# Mutational analysis of a minibinder against a Verrucomicrobiae protein-tyrosine-phosphatase

The surface that the binder covered on this Verrucomicrobiae protein-tyrosine-phosphatase was built from loops and neighbouring helices. It presented nonpolar side chains, among them methionine, proline and phenylalanine, interspersed with threonines and acidic residues. All structures and outcomes described here came from prediction, and none was measured in an experiment.

Target sequence: MSSRVLFVCTGNVCRSPMAEGLLQHLAESVDVELEAGSAGIGAMEGMPPSRNSVIAMQEEGIDISDQKSQMLTPEMVDEYTHIFGMGLSHVETIREFFPHAQEKTFVLREFIAEEGLDLNVPDPIGGDLEEYRLTRNLIKEAMPSILRFVTTGDPSETQPST

Starting sequence of the 73-residue minibinder: SRLERAGYKVKAIPLSTGNYAFLIKKGDFLVQVLEFEDHLEVVRWMGDKEVLKEVAKDFGDLFEIAEETRRRN

Predicted starting complex, target first:
């Protein structure tokens, strides 16, 4: 059974669409079978990703323009094998409202974090393309560790290699 | 709020528009509500429909929660 990985932010138009595209692209480039998806805890349904998210991802050779925003549902929480929040507040909300999912819900950057590092992926909304590029890079930095984590199926293998 | 006093978990989630989304839960009942400028819209709900009707009577509390949160921020 392949992994199904859900990325969660608030609106599902700026951050989590980029995370979905980055993981799916990375998995394909190394011949790993998984399904990446994304949702928002306060999303409108059916919105395209923000223009700057689309542009920032095009710079990576990844087309996310066909994604549509969706509200996080109990059904998604149950069916996905791993859930990654873009920030602490997203993870806290998921764990509070869906406590049965707490063991499969993580902050995206916790796998590359050093002590004292801000784990949150900032919301670039209202910013220029450079802010979206920085946000994309923060998400991208976590993708190799996430791919290894979800394909091993063992949380103990997330220990720092350094 | 009357919802919280009745035992519901209520969380206001700020949106980029300055409006809020609300998650309201008690037991197996869950409802997701979006705030618009002059009304609320139920996006999705799960559980007993009669509970939804009772919760909806107190949706006015959600506007008050949103306004109080905006004043603090």
């Amino acid at each position: 059974m392949s992994s199904r990985v859900l990325f969660v932010c608030t609106g599902n138009v700026c951050r989590s669409p980029m995370a979905e595209g980055l993981l799916q692209h990375l998995a394909e480039s190394v011949d790993v079978e998984l399904e990446a998806g994304s949702a928002g805890i306060g999303a409108m349904e059916g919105m395209p990703p923000s223009r700057n998210s689309v542009i920032a991802m095009q710079e990576e050779g990844i087309d996310i323009s066909d994604q549509k925003s969706q509200m996080l549902t109990p059904e998604m929480v149950d069916e996905y094998t791993h859930i990654f929040g873009m920030g602490l507040s997203h993870v806290e909300t998921i764990r509070e409202f869906f406590p049965h999912a707490q063991e499969k819900t993580f902050v995206l950057r916790e796998f590359i974090a050093e002590e004292g590092l801000d784990l949150n992926v900032p919301d670039p909304i209202g910013g220029d393309l450079e802010e979206y590029r920085l946000t994309r890079n923060l998400i991208k930095e976590a993708m190799p560790s996430i791919l290894r984590f979800v394909t091993t199926g063992d949380p103990s293998e997330t220990q720092p290699s350094t | 709020s009357r919802l919280e006093r009745a035992g519901y978990k209520v969380k206001a989630i700020p949106l980029s528009t300055g409006n809020y989304a609300f998650l309201i839960k008690k037991g197996d009942f869950l409802v997701q509500v979006l705030e618009f400028e002059d009304h609320l819209e139920v996006v999705r709900w799960m559980g007993d429909k009669e509970v939804l009707k009772e919760v909806a009577k107190d949706f006015g509390d959600l506007f008050e929660i949103a306004e109080e949160t905006r004043r603090r921020n």

The starting binder met the target mainly through its β-strands. Binder Lys9, Lys11, Leu23 and Lys25 gathered around target Phe97, while binder Ile13, Leu15 and Leu34 lay against target Ile41, Gly42 and Met44, respectively. The third and fourth strands covered the target segment from Met71 to Pro74, where binder Gln32 formed a hydrogen bond to the backbone of Leu72. Each candidate was built on, and compared with, the best design so far, termed the baseline.

## The central strands and their adjoining loops

The first candidate combined p.Ala21Met with p.Leu30Val and ranked worse than the starting design. Binder Ala21, on the second strand, had only grazed target Ile41 and Gly42, whereas Leu30, on the third, had rested against target Pro74 and Phe98. The mutant could not be placed reliably on the target. Methionine may have crowded a small space, or valine may have fallen short of its nonpolar partners, but the two effects were not separable.

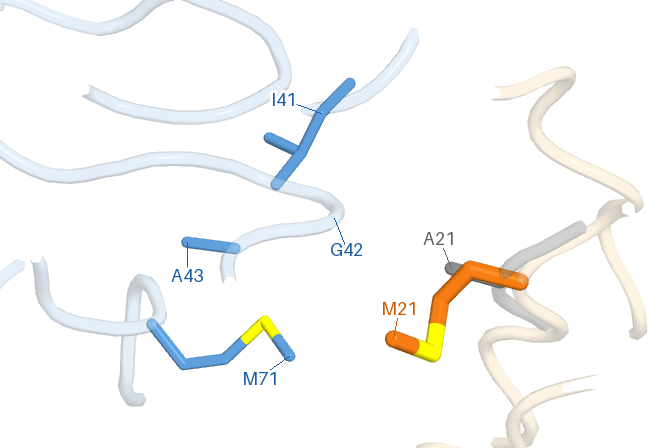
Mutation p.Ala21Met beside target Ile41, Gly42, Ala43 and Met71, with the old side chain in gray, the new one in orange and target residues in blue. Each close-up shows one of several predicted models, with close polar atoms joined by dashes; a bond that most other predictions lack is treated as absent in the text.

The mutation p.Thr17Asn had a large positive predicted effect and became part of the baseline. Neither residue at this loop position touched the target consistently. Elsewhere, binder Lys25 gained a hydrogen bond to the backbone of target Phe97, and binder Leu34 reached target Gly42 and Met71. Binder Lys11 lost its salt bridge to target Glu96, and binder Gln32 its packing against target Met71. Asparagine adopts turn conformations more readily than β-branched threonine, so the loop may have seated the strands differently.

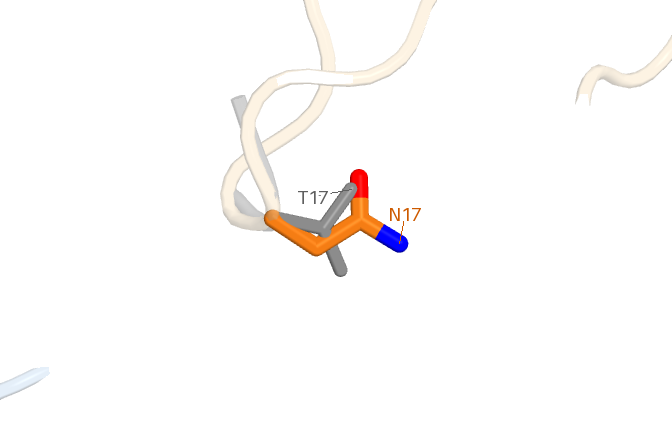
Mutation p.Thr17Asn, with no target residue near enough to be drawn.

With p.Phe36Leu, the design underperformed the new baseline in silico by a wide margin. The ring of Phe36, in a binder loop, had lain against target Met44, and leucine did not maintain that contact. The binder shifted, losing the Lys25 hydrogen bond and the contacts of its Leu15 and Leu30 with target Gly42 and Phe98. Aromatic rings pair favourably with methionine, which suggested that hydrophobicity alone was insufficient here.

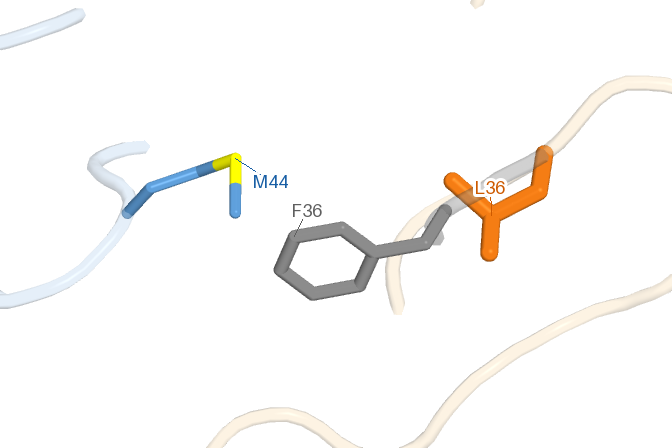
Mutation p.Phe36Leu beside target Met44.

A candidate carrying p.Asp48Thr and p.Arg71His ranked far worse. Binder Asp48, in a loop, had touched target Pro74 while sitting close to the like charge of target Asp78. Threonine removed that charge but made no lasting contact in this model, and position 71, in the binder's second helix, made none before or after. Binder Trp45 also left target Thr73 and Pro74, and the Lys25 hydrogen bond disappeared. These losses could not be assigned to either mutation alone.

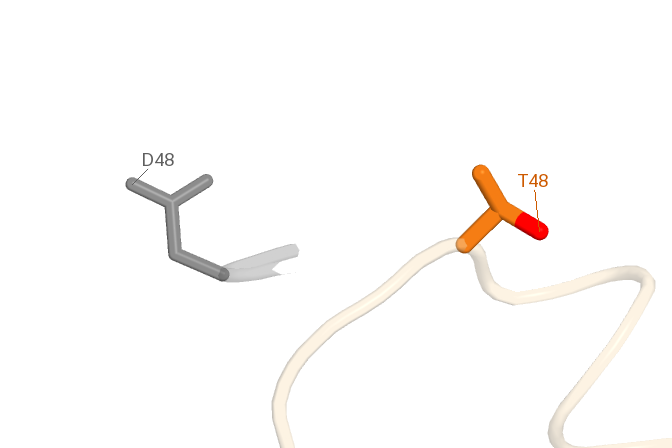
Mutation p.Asp48Thr, with the old binder superposed on the new pose and no target residue within drawing range.

## The strands facing target Phe97 and the flanking contacts

Together, p.Lys11His and p.Gly47Phe were predicted to impair binding severely. On the binder's first strand, Lys11 had hydrogen-bonded to target Thr93 and lain against both it and Phe97, while loop residue Gly47 had just brushed target Pro74. No dependable arrangement of the complex emerged. Histidine has less reach than lysine, and phenylalanine adds bulk and restricts a backbone that glycine leaves flexible, so either could have contributed.

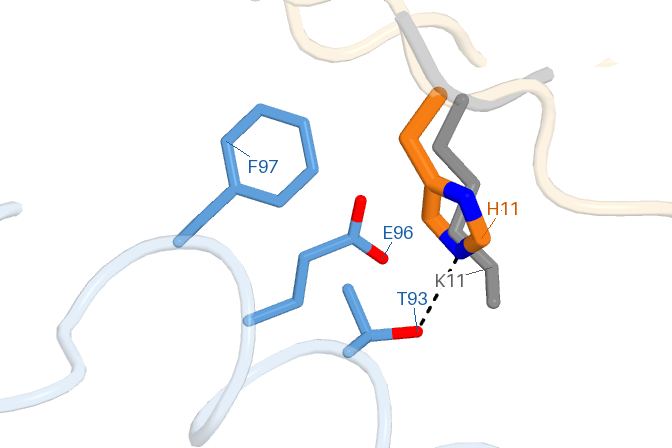
Mutation p.Lys11His beside target Thr93, Glu96 and Phe97.

The pairing of p.Lys9Arg with p.Phe36Ile had a strongly negative predicted effect. Arginine kept the first-strand contact with target Phe97 but exchanged lysine's hydrogen bond to the backbone of target Glu96 for packing and a salt bridge with that residue. Binder Ile36 failed to engage target Met44, and the binder moved. The resemblance to the leucine candidate pointed to the missing ring at position 36, although arginine could not be excluded as a cause.

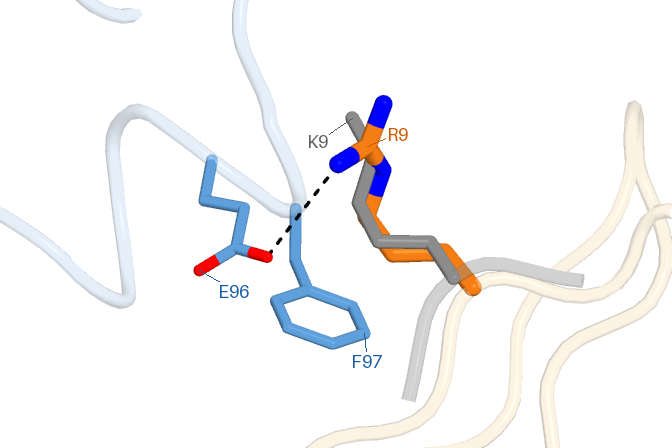
Mutation p.Lys9Arg beside target Glu96 and Phe97.

The second-strand mutation p.Leu23Val ranked worse than the baseline. Both leucine and valine touched target Phe97, so the contacts did not explain the difference. The shorter side chain may simply have covered the aromatic ring less completely.

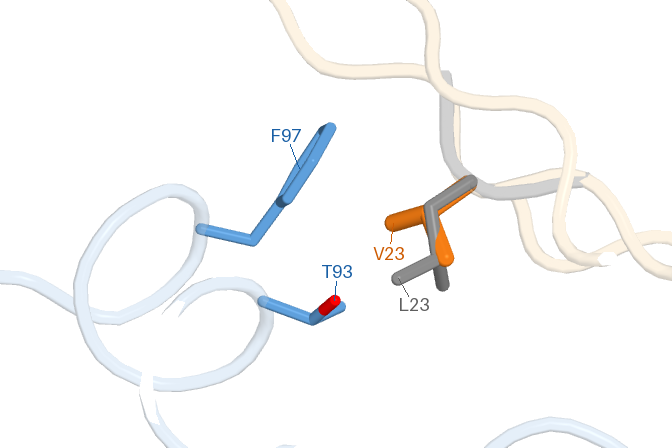
Mutation p.Leu23Val beside target Thr93 and Phe97.

When p.Phe36Tyr and p.Trp45Gln were introduced together, the candidate greatly underperformed in silico. Binder Trp45, on the fourth strand, had spread across target Thr73, Pro74 and Glu75, and glutamine held none of these contacts. Tyrosine, despite being aromatic, did not preserve the contact with target Met44. Binder Met46 took up contact with target Pro74 as Asp48 lost it. Loss of the broad indole surface and addition of the tyrosine hydroxyl were both plausible causes.

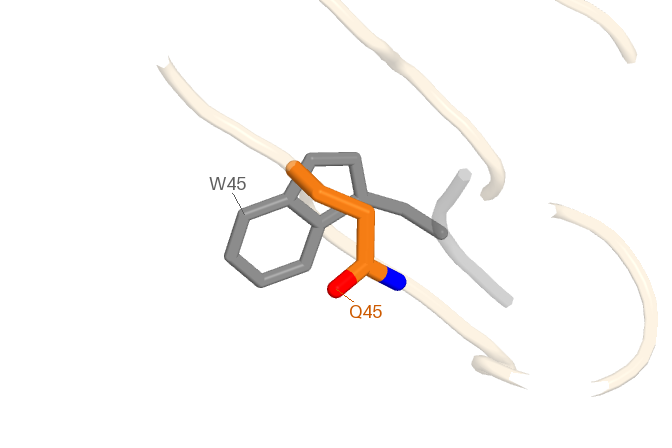
Mutation p.Trp45Gln, with the old binder overlaid on the new pose and no target residue close enough to appear.

Truncation by p.Lys11Ala left the ranking essentially unchanged, and the baseline kept its lysine. Alanine still touched target Phe97 but gave up the hydrogen bond and packing with target Thr93, while binder Leu34 lost contact with target Gly42. The interaction with Thr93 therefore appeared dispensable, and its loss alone was unlikely to explain the earlier result with histidine.

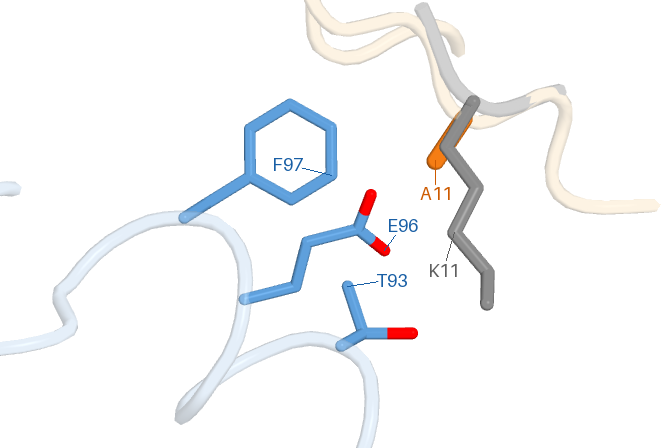
Mutation p.Lys11Ala beside target Thr93, Glu96 and Phe97.

The predicted effect of p.Lys9Met was about neutral, and it was not retained. Methionine lay against target Glu96 and Phe97 without the backbone hydrogen bond that lysine had made. Binder Lys11 regained its salt bridge to target Glu96, and binder Leu34 again parted from target Gly42. Because methionine resembles the aliphatic stem of lysine, packing may have mattered more than charge at this position.

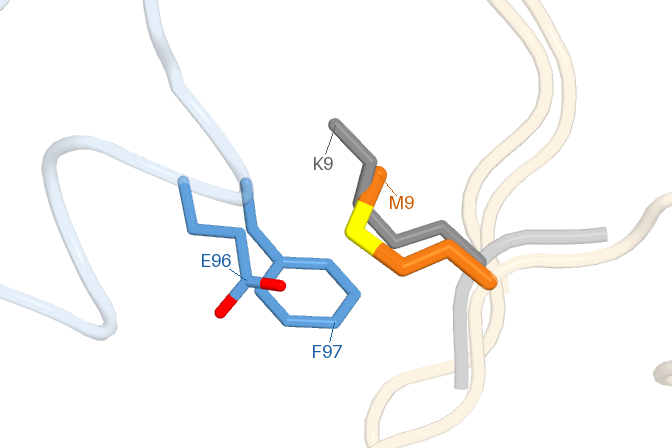
Mutation p.Lys9Met beside target Glu96 and Phe97.

## The target loop at Ile41 and the helix bearing Asp78

The candidate with p.Ile13Trp and p.Asp48His ranked far worse. On the first strand, tryptophan retained isoleucine's contact with target Ile41 and extended to target Ser89, His90 and Thr93. Histidine replaced the like-charge pairing with a hydrogen bond to target Asp78, but no longer touched Pro74. Meanwhile, binder Lys11 stopped packing against target Thr93, and the Lys25 hydrogen bond was lost. The larger side chains may have gained their local contacts at the expense of the overall fit.

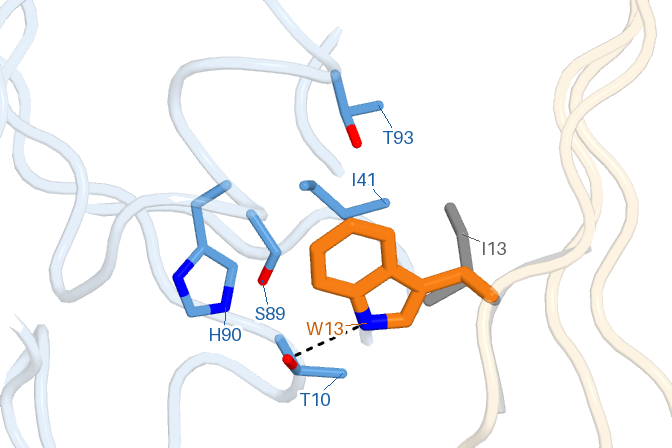
Mutation p.Ile13Trp among target Thr10, Ile41, Ser89, His90 and Thr93.

On its own, p.Leu15Asn was predicted to impair binding greatly. Binder Leu15, on the first strand, had rested on target Gly42, and with asparagine the position of the binder became uncertain. Glycine leaves its backbone open to close approach by a nonpolar side chain. An amide, which is costly to remove from water, was probably a poor substitute there.

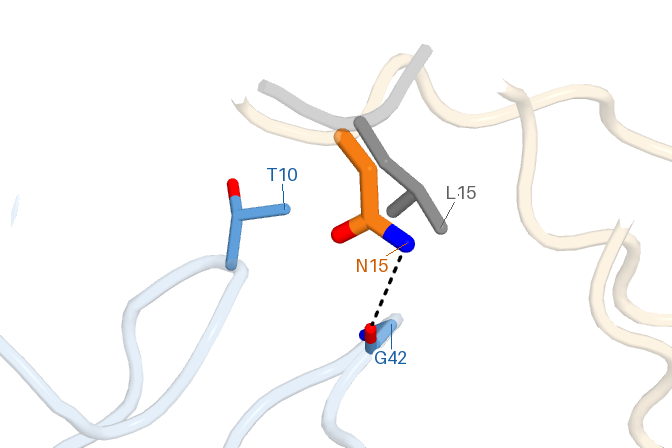
Mutation p.Leu15Asn beside target Thr10 and Gly42.

Combining p.Leu3Phe with p.Asp48Thr gave a candidate that outperformed the baseline in silico, and both mutations were carried forward. Binder Thr48 now lay against target Pro74, Glu75 and Asp78, without the charge repulsion expected of aspartate. Position 3, in the binder's first helix, had no persistent target contact with either residue. A small neutral side chain plausibly suited this acidic patch, yet the same threonine had ranked far worse alongside p.Arg71His. The accompanying mutation evidently mattered, and threonine could not be given sole credit.

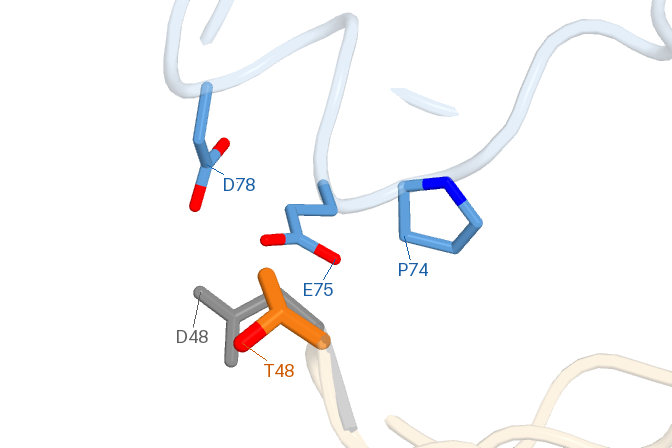
Mutation p.Asp48Thr beside target Pro74, Glu75 and Asp78.

## The fourth and fifth strands of the binder

Against this baseline, the predicted effect of p.Val55Ile was strongly negative. Neither side chain at this fifth-strand position engaged the target, so direct contacts offered no explanation. Binder Trp45 nevertheless left target Thr73 and Pro74, the Lys25 hydrogen bond broke, and binder Arg44 formed a salt bridge with target Glu45. The extra carbon may have altered packing within the binder and thereby the face it presented.

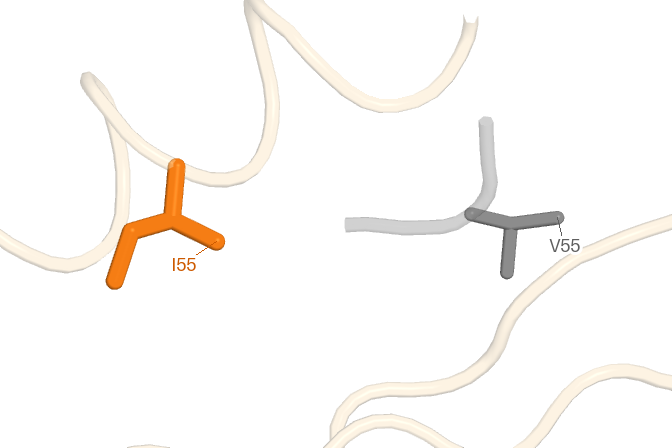
Mutation p.Val55Ile, with the old binder superposed on the new pose and no target residue near enough to be shown.

The fourth-strand mutation p.Arg44Ala ranked far worse. Arginine had made no stable target contact in the baseline, whereas alanine touched target Thr73. Binder Lys9 and Lys25 lost their hydrogen bonds to the target backbone, and binder Ser16 separated from target Ile125. Removing the long side chain may have let this strand settle closer while drawing other parts of the binder away.

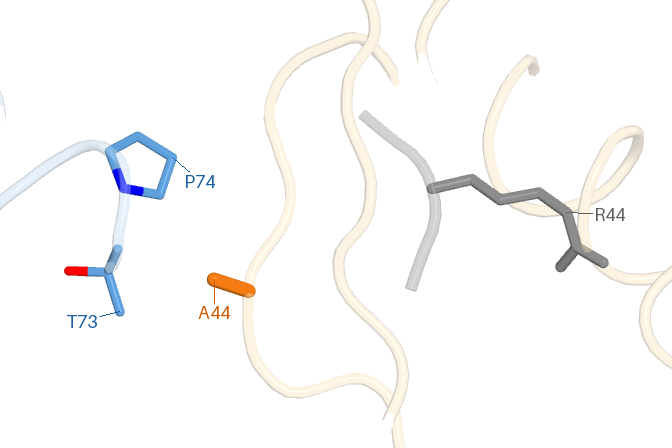
Mutation p.Arg44Ala near target Thr73 and Pro74, with the old binder overlaid on the new pose.

A candidate bearing p.Glu54Lys and p.Gly60Asp underperformed in silico. These positions, in the fifth strand and a loop, lacked consistent target contacts before and after mutation. Binder Val43 gained contact with target Glu45 and Met71, while binder Lys11, Leu34 and Trp45 lost packing against target Thr93, Gly42 and Thr73, respectively. The effect was presumably indirect, arising from altered charge or reduced loop flexibility.

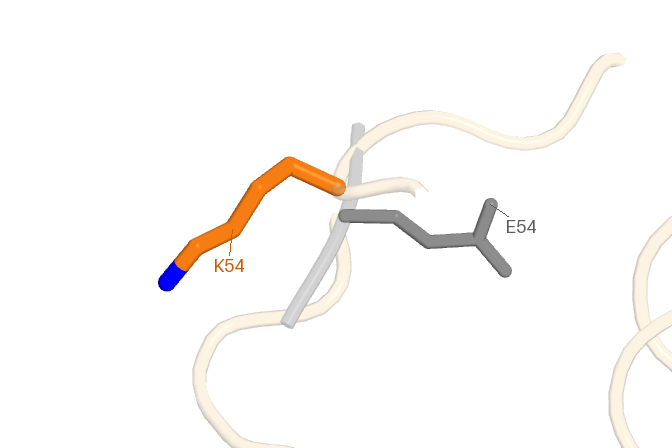
Mutation p.Glu54Lys, with no target residue within drawing range.

## The interface as a whole

The best design carried p.Leu3Phe, p.Thr17Asn and p.Asp48Thr. It ranked far better than the starting binder, and its interface was predicted with confidence.

Final sequence: SRFERAGYKVKAIPLSNGNYAFLIKKGDFLVQVLEFEDHLEVVRWMGTKEVLKEVAKDFGDLFEIAEETRRRN

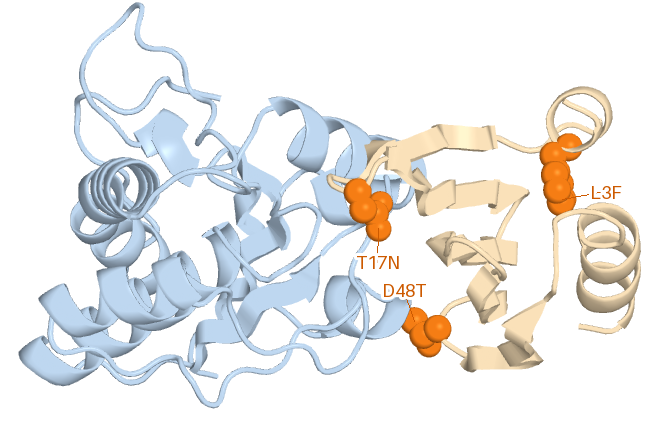
The whole final complex, with the target in pale blue, the binder in pale orange and the side chains that differ from the start as orange spheres.

The predictions favoured a binder that covered the target's nonpolar patches with closely matched side chains. Binder Ile13 and Leu15 served target Ile41 and Gly42, binder Leu23 and Leu30 served target Phe97, Phe98 and Pro74, and binder Leu34 and Phe36 served target Met44. Of the residues tried at position 36, only phenylalanine held that contact. Binder Trp45 lay over target Thr73 and Pro74, and binder Lys25 and Gln32 bonded to the target backbone. Every candidate that lost Trp45 packing or the Lys25 bond ranked lower. By contrast, binder positions 9 and 11 individually tolerated methionine and alanine, which still touched target Phe97.

In the binder's loops, the predictions favoured asparagine at position 17, the only gain traced to a single mutation, and neutral threonine at position 48 facing the acidic helix, when accompanied by Phe3. They disfavoured a polar amide at position 15, a shorter side chain at position 23, and the combined enlargement of positions 13 and 48. They also favoured keeping binder Arg44 and Val55, which appeared to support the modelled interface without being in steady contact with the target.